# Side-chain recognition in an antibody Fv designed against NirD

The target was the archaeal nitrite reductase small subunit NirD: MVFIEVCSRYEIDKDSSKFININNKELALFNIDNEFFAVDNTCPHQGGSLSEGEIHQEEVTCPLHCWMFNIKSGQCLNIPSIKVKTYKIKVENEKILVDL

The starting binder was an antibody Fv with heavy and light variable domains: VH: EVKLHQSGAELVNPGASVKISCKAPGYRFLRQPTEWVKQRPGHGLEWIGEIVPLRGRTNYNEKFKDKATFTADTSSNTAYMQLSSLTSDDSAVYYCAKNNMQYWGQGTTVTVSS VL: DIELTQSPSSMYASLGERVTITCKASQDIGGFLNWFQQKPGKSPKTLIYHATDLKDGVPSRFSGSGSGQDYSLIISSLEFEDMGIYYCLQDSSDRLTFGGGTKLELK

Predicted complex (target, then binder):
Amino acid sequence: MVFIEVCSRYEIDKDSSKFININNKELALFNIDNEFFAVDNTCPHQGGSLSEGEIHQEEVTCPLHCWMFNIKSGQCLNIPSIKVKTYKIKVENEKILVDL
Amino acid sequence: EVKLHQSGAELVNPGASVKISCKAPGYRFLRQPTEWVKQRPGHGLEWIGEIVPLRGRTNYNEKFKDKATFTADTSSNTAYMQLSSLTSDDSAVYYCAKNNMQYWGQGTTVTVSS
Amino acid sequence: DIELTQSPSSMYASLGERVTITCKASQDIGGFLNWFQQKPGKSPKTLIYHATDLKDGVPSRFSGSGSGQDYSLIISSLEFEDMGIYYCLQDSSDRLTFGGGTKLELK
Repeated sequence: MVFIEVCSRYEIDKDSSKFININNKELALFNIDNEFFAVDNTCPHQGGSLSEGEIHQEEVTCPLHCWMFNIKSGQCLNIPSIKVKTYKIKVENEKILVDL
Repeated sequence: EVKLHQSGAELVNPGASVKISCKAPGYRFLRQPTEWVKQRPGHGLEWIGEIVPLRGRTNYNEKFKDKATFTADTSSNTAYMQLSSLTSDDSAVYYCAKNNMQYWGQGTTVTVSS
Repeated sequence: DIELTQSPSSMYASLGERVTITCKASQDIGGFLNWFQQKPGKSPKTLIYHATDLKDGVPSRFSGSGSGQDYSLIISSLEFEDMGIYYCLQDSSDRLTFGGGTKLELK
């Protein structure tokens, strides 16, 4: 378990997301009602960017083909057998850290 | 279970237009594509195209580009397909579907008279 | 467009028989293939999504297999209510395409 600082919590507004590329991993970070979540940025369908997707409540919609993912669990709502990887997050001293 | 409700059967003259509706209850209407599918009697299924209601983004099968026009009314959760310049080849059952074709409407029969 | 070729176009089978219907794509579709059943006068009904995933409520005698360009729908023991037309669909890209269908009739 290795937490790596990726940004300040203030870089991600409520109900928005941020793309992070760190240690050759592409992540989508989300601020949902002031709680933070991280998933793989790449939609497993055709490689759309989840950090560019439209957020509604706890769901993000991939901009390419509208596949929906639960941001907390990574579960694809369209195809239940599909999931994006989720990452553990903690906030320390106003910084967001991710366990890669 | 998501249920899609389509408008009723249409009997129309050649050269006319028809507008088929597809009402999709629930919160996902705006962000999920509404797919449109044609099935002629004794034939298979043909994908006509799709519309994502939130942005009005459309994607048409090239074969139907000059035949079909998609619109959506976000206030009523209803997608529409208009078929123009109708001929006998347009006589078919038309389906709407959503969520990767996992939910289907009941179908709308269009009959173009002679 | 990605072409899907279903085989056979029609077939007869006996109750209890194992039935296999195939769908071949013109290119690798990454397992993004769905199977539907359509009974006369009814809307298509989803059986299998993402090549192998059985939709909730579909009997366990149905299964899907395959990858790349080659996919199969299998009915392990045919029942009377399985009569109808079966279609494959690919949704790996912006443009969706159906296979030509397989009509399954009981002997």

The site on NirD comprised strand residues, including Glu54, His56, Glu59 and Cys66 to Met68, and loops around His45, His65 and Ile79. Each chain is numbered sequentially, without an antibody numbering scheme. Binder residues are labelled heavy or light, and unlabelled residues belong to the target. All structures, and all gains, losses and ties described here, were computed rather than measured. Each mutant was compared with the parent sequence, the best design up to that point.

## 1. Heavy Y27S and light S93G

Together, heavy Y27S and light S93G were expected to enhance affinity. Heavy Tyr27 in CDR-H1 had only grazed Glu59, and serine made no lasting contact. Light position 93 in CDR-L3 remained at the fringe of His45 and His65. Light Ser92 gained a backbone hydrogen bond to His45, perhaps because the neighbouring glycine freed the loop, while heavy Gln32 lost its bonds to Cys66 and Asn78. This mutant became the parent sequence.

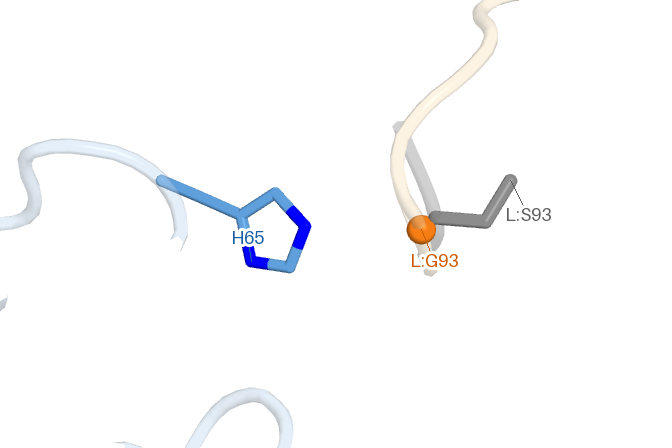
Light S93G near target His65, with the old side chain in gray, the new in orange and target residues in blue. Throughout, dashed lines are the polar contacts of just the one model drawn; some don't hold up in repeat predictions, and the text doesn't count them.

## 2. Heavy R31F and light Y49P

Heavy R31F with light Y49P gave a better predicted binder. In CDR-H1, heavy Arg31 had formed a salt bridge with Glu59 and rested against His56 and Met68. Phenylalanine lay against Glu54, His56 and Thr61, suggesting that a flat, nonpolar ring suited these strands. In the light framework, proline kept little of tyrosine's contact with Ile79 and Pro80. Both changes were carried forward, their separate contributions unknown.

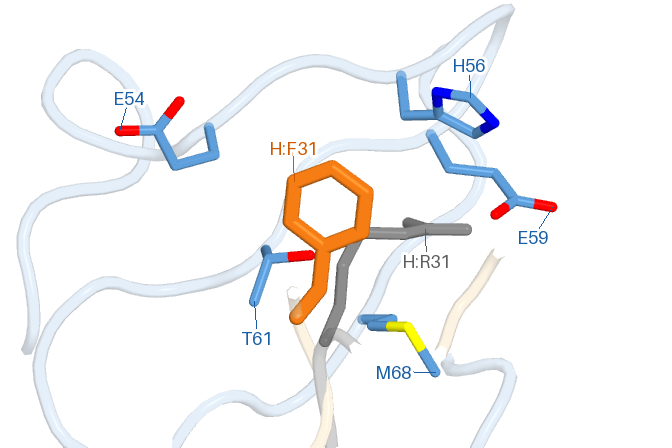
Heavy R31F among target Glu54, His56, Glu59, Thr61 and Met68.

## 3. Light P49Y and G93S

Reverting two positions with light P49Y and G93S was predicted to be very harmful. Light Tyr49 regained its packing on Ile79 and Pro80, light Ser93 merely brushed His65, and heavy Arg28 lost contact with Met68. These shifts hardly explained so large a loss. Proline, glycine or both may have mattered through backbone shape.

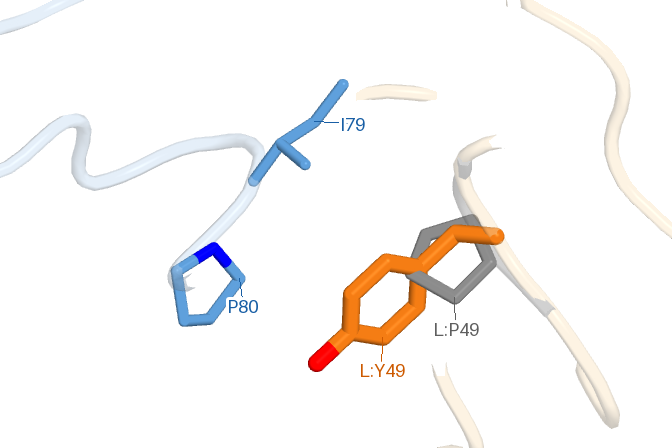
Light P49Y beside target Ile79 and Pro80.

## 4. Light S92Y

The single change light S92Y was predicted to be helpful. Serine in this CDR-L3 position had made one backbone hydrogen bond, to Gln46. Tyrosine kept it, added another to His45 and packed against Gln46. Heavy Asn100 also gained contact with Trp67, and light Phe32 with Ile82. The ring probably both covered more surface and helped seat the neighbouring loops. The change entered the parent sequence.

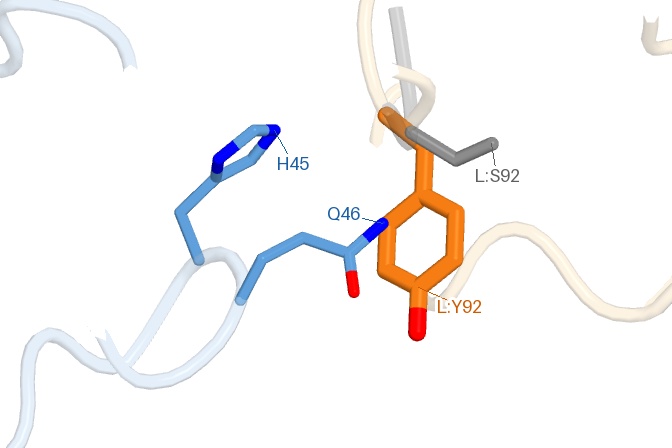
Light S92Y with target His45 and Gln46.

## 5. Heavy N100L and light P49E

The mutant carrying heavy N100L and light P49E was a poorer predicted binder. In CDR-H3, leucine extended asparagine's contact with Trp67 to Asn78 and Ile79. Light Glu49, however, only skimmed that target loop, whereas proline now packed on Ile79. A charge beside this nonpolar side chain may have outweighed any benefit of leucine. Neither change was kept.

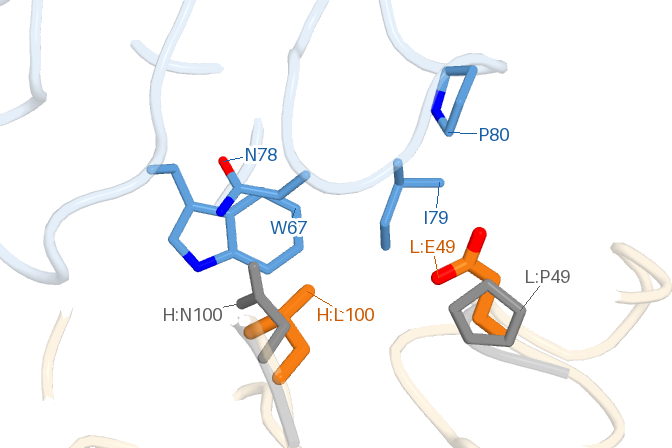
Heavy N100L and light P49E near target Trp67, Asn78, Ile79 and Pro80.

## 6. Light F32V and Y92H

Light F32V and Y92H were expected to reduce affinity sharply. In CDR-L1, light Phe32 had spanned His45, Trp67 and Ile82, but valine reached only His45. Light His92 still packed and hydrogen-bonded with Gln46, but lost the backbone bond to His45. Light Asp94 also lost its bond to His65. The smaller residues apparently supported this patch less well.

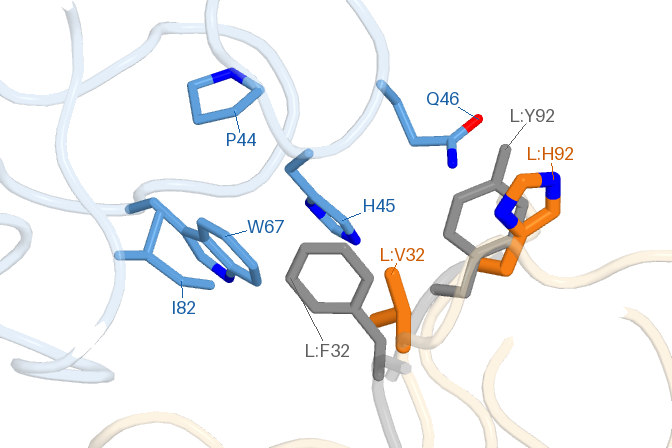
Light Y92H and F32V with target Pro44, His45, Gln46, Trp67 and Ile82.

## 7. Heavy S27T and light F32Y

Heavy S27T and light F32Y were predicted to be harmless, though they brought no gain. Heavy position 27 went from a faint contact with His56 to no stable one. Light Tyr32 retained all three partners of phenylalanine, so the patch seemed to accommodate an added hydroxyl on the ring. The parent sequence was retained.

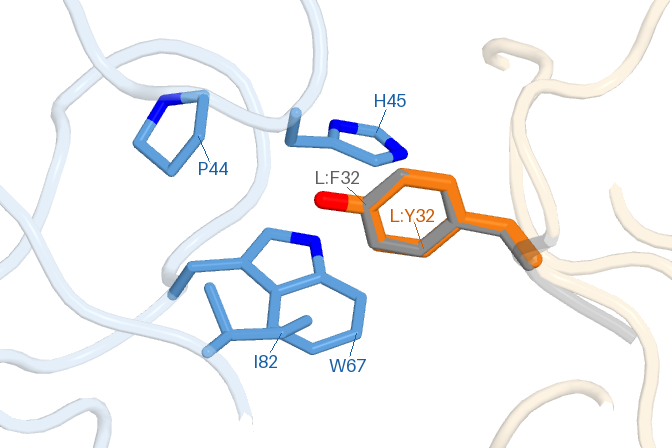
Light F32Y against target Pro44, His45, Trp67 and Ile82.

## 8. Heavy L54W and R57E

Two CDR-H2 changes, heavy L54W and R57E, were predicted to be harmful. Heavy Arg57 had hydrogen-bonded to the backbone of Pro63 and Leu64. Glutamate, which cannot donate such bonds to carbonyl oxygens, made no persistent contact. Tryptophan, despite its size, touched Glu54 less than leucine had, and heavy Phe31 lost that contact too.

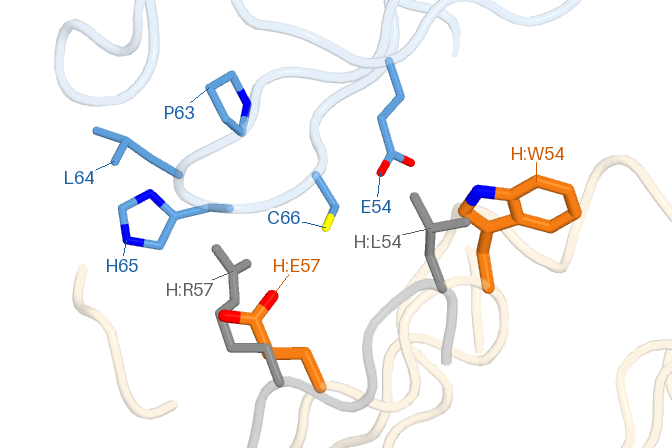
Heavy R57E and L54W near target Glu54, Pro63, Leu64, His65 and Cys66.

## 9. Heavy S27I and light F32A

A much poorer predicted binder resulted from heavy S27I and light F32A. Isoleucine, like serine, only grazed His56, making the missing ring the likelier cause. Light Ala32 scarcely reached His45 and Gln46 and left Trp67 and Ile82 altogether. Heavy Asn99 and light Tyr92 each lost a hydrogen bond, and the return of heavy Gln32's bonds did not compensate.

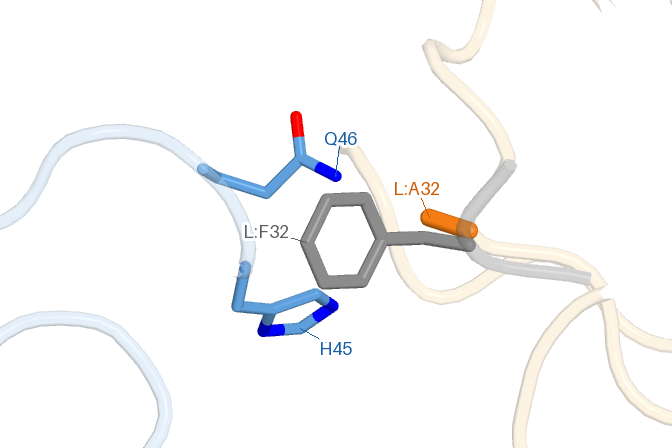
Light F32A near target His45 and Gln46, with the old binder superposed on the new pose.

## 10. Light F32Q and D94E

Combining light F32Q with D94E was expected to reduce affinity greatly. Glutamine hydrogen-bonded to His45 and Gln46 but gave up the ring's packing on Trp67 and Ile82. In CDR-L3, lengthening aspartate to glutamate preserved the charge yet lost the bond to His65. Shape and reach appeared to count for more than the new polar contacts.

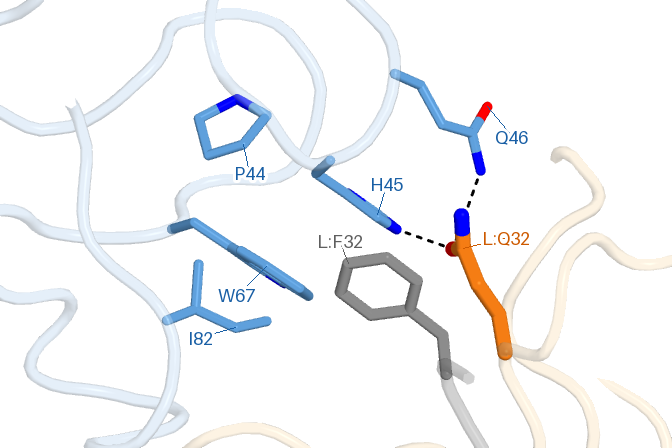
Light F32Q among target Pro44, His45, Gln46, Trp67 and Ile82.

## 11. Heavy R55H and light H50Y

Heavy R55H with light H50Y left predicted affinity essentially unchanged. Histidine gave up heavy Arg55's salt bridge with Glu54, while tyrosine in CDR-L2 packed on Ile79 and Ile82 as light His50 had. Either the salt bridge contributed little or the larger ring offset its loss. Neither change was adopted.

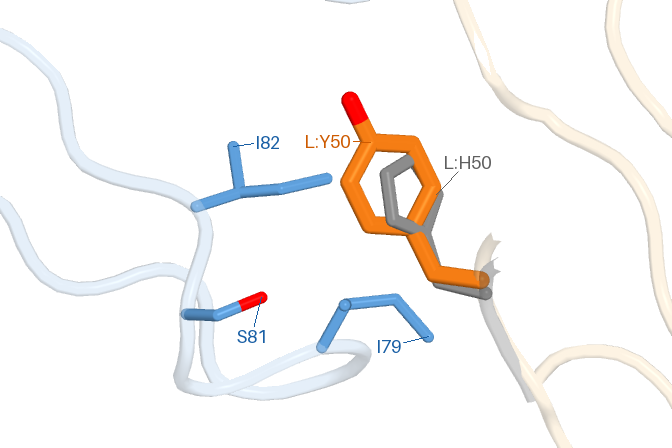
Light H50Y beside target Ile79, Ser81 and Ile82.

## 12. Heavy F31S and light P49E

The pairing of heavy F31S and light P49E was predicted to be strongly harmful. Serine lost the ring's packing on Glu54 and His56 and only brushed Thr61 and Cys66. Glutamate again failed to pack on Ile79. The loss exceeded that of mutant 5, which shared light P49E, hinting that heavy Phe31 mattered, although heavy Leu100 may have cushioned the earlier result.

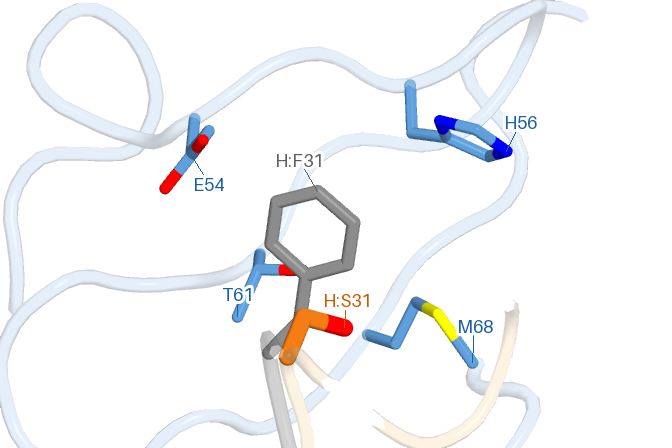
Heavy F31S near target Glu54, His56, Thr61 and Met68.

## 13. Light D53I and Y92T

Light D53I and Y92T produced a poorer predicted binder. In CDR-L2, isoleucine could not replace aspartate's hydrogen bond to Ser81. Light Thr92 kept both backbone bonds but no longer packed on Gln46. The contacts with Trp67 and Ile82 that had arrived with tyrosine also disappeared, consistent with a supporting role for its ring.

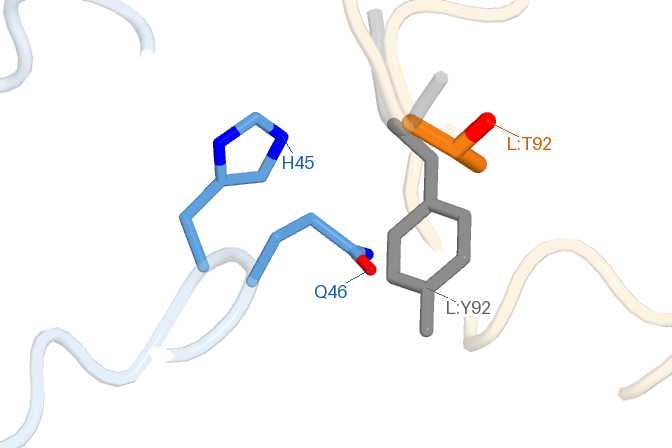
Light Y92T with target His45 and Gln46.

## 14. Light D53V and D91V

A large drop in affinity was expected from light D53V and D91V. Light Val53 traded the hydrogen bond to Ser81 for packing. Light Val91, in CDR-L3, kept aspartate's backbone bond to His45 and added contact with Trp67. Heavy Arg57 lost its bond to Leu64. The extra nonpolar contact apparently did not make up for removing the two carboxylates.

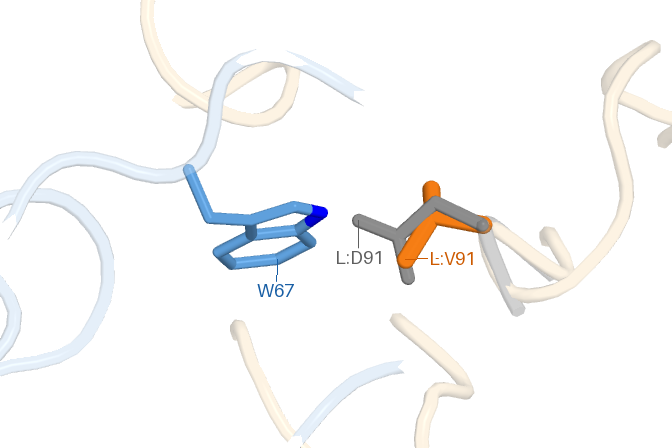
Light D91V beside target Trp67.

## 15. Light D91G and G93R

The mutant with light D91G and G93R was a far poorer predicted binder. The backbone bond from light position 91 to His45 survived, and arginine, like the glycine before it, only skimmed Gln46. Heavy Asn100 lost contact with Trp67, while heavy Gln32 recovered its bonds. The contacts offered no clear explanation, though moving a glycine may have altered the preferred shape of CDR-L3.

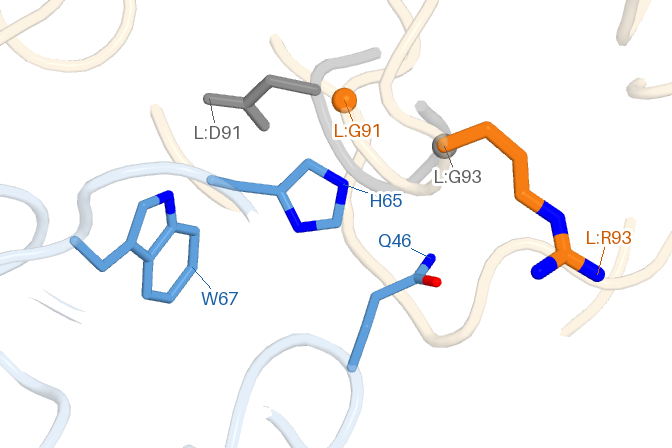
Light D91G and G93R near target Gln46, His65 and Trp67.

## 16. Heavy L54Y and light D91W

Heavy L54Y and light D91W were predicted to be severely harmful. Tyrosine packed on Glu54 as leucine had. Tryptophan kept the bond to His45 and reached Trp67 and Ile79, but heavy Asn100 lost Trp67 and heavy Arg28 lost Met68. Crowding was possible, yet small, medium and large replacements of light Asp91 had all accompanied large losses. This suggested a need for the aspartate itself, although it was never changed alone.

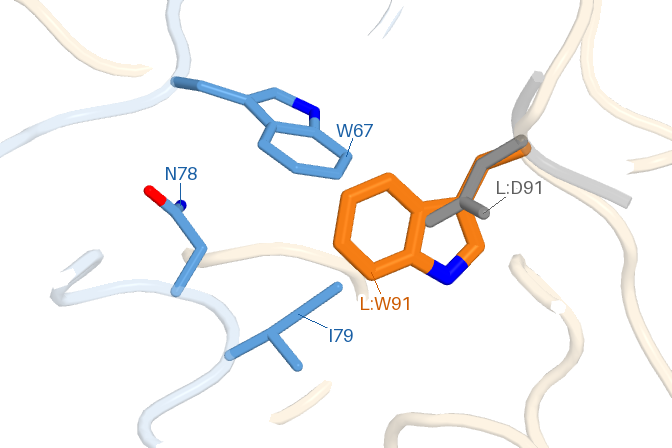
Light D91W with target Trp67, Asn78 and Ile79.

## What the NirD site favored

The best design was mutant 4, carrying heavy Y27S and R31F and light Y49P, S92Y and S93G. It was a far better predicted binder than the starting Fv, with a confidently modelled interface.

Its sequence was: VH: EVKLHQSGAELVNPGASVKISCKAPGSRFLFQPTEWVKQRPGHGLEWIGEIVPLRGRTNYNEKFKDKATFTADTSSNTAYMQLSSLTSDDSAVYYCAKNNMQYWGQGTTVTVSS VL: DIELTQSPSSMYASLGERVTITCKASQDIGGFLNWFQQKPGKSPKTLIPHATDLKDGVPSRFSGSGSGQDYSLIISSLEFEDMGIYYCLQDYGDRLTFGGGTKLELK

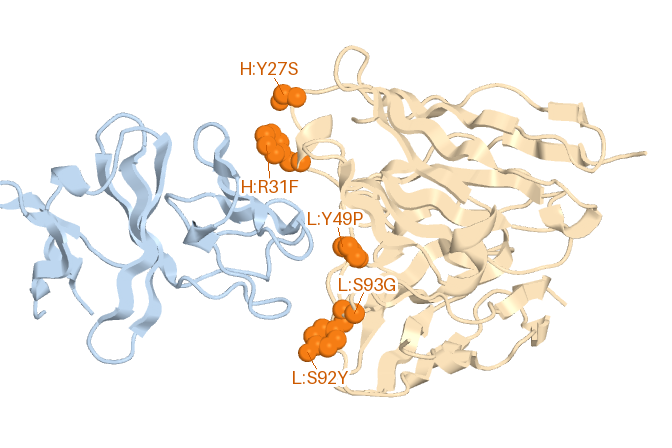
The final complex, with the target in pale blue, the binder in pale orange and side chains differing from the start as orange spheres.

The predictions favored aromatic rings at three places: phenylalanine or tyrosine at light 32 across His45, Trp67 and Ile82; tyrosine at light 92 against Gln46; and phenylalanine at heavy 31 over Glu54 and His56. Only light Tyr92 was tested alone, so the other preferences were inferred from paired changes.

Around these rings, the predictions favored keeping heavy Arg57 against the Pro63 and Leu64 backbone, and aspartates at light 53, 91 and 94, facing Ser81, His45 and His65 respectively. Light Pro49 and Gly93 were preferred as a pair despite their modest contacts. Heavy positions 27 and 55 and light position 50 appeared more tolerant.

The changes to avoid, by these predictions, were removing the key rings, placing glutamate at heavy 57 or light 49, and replacing light Asp91. Added bulk or extra contacts alone did not reliably signal a better design.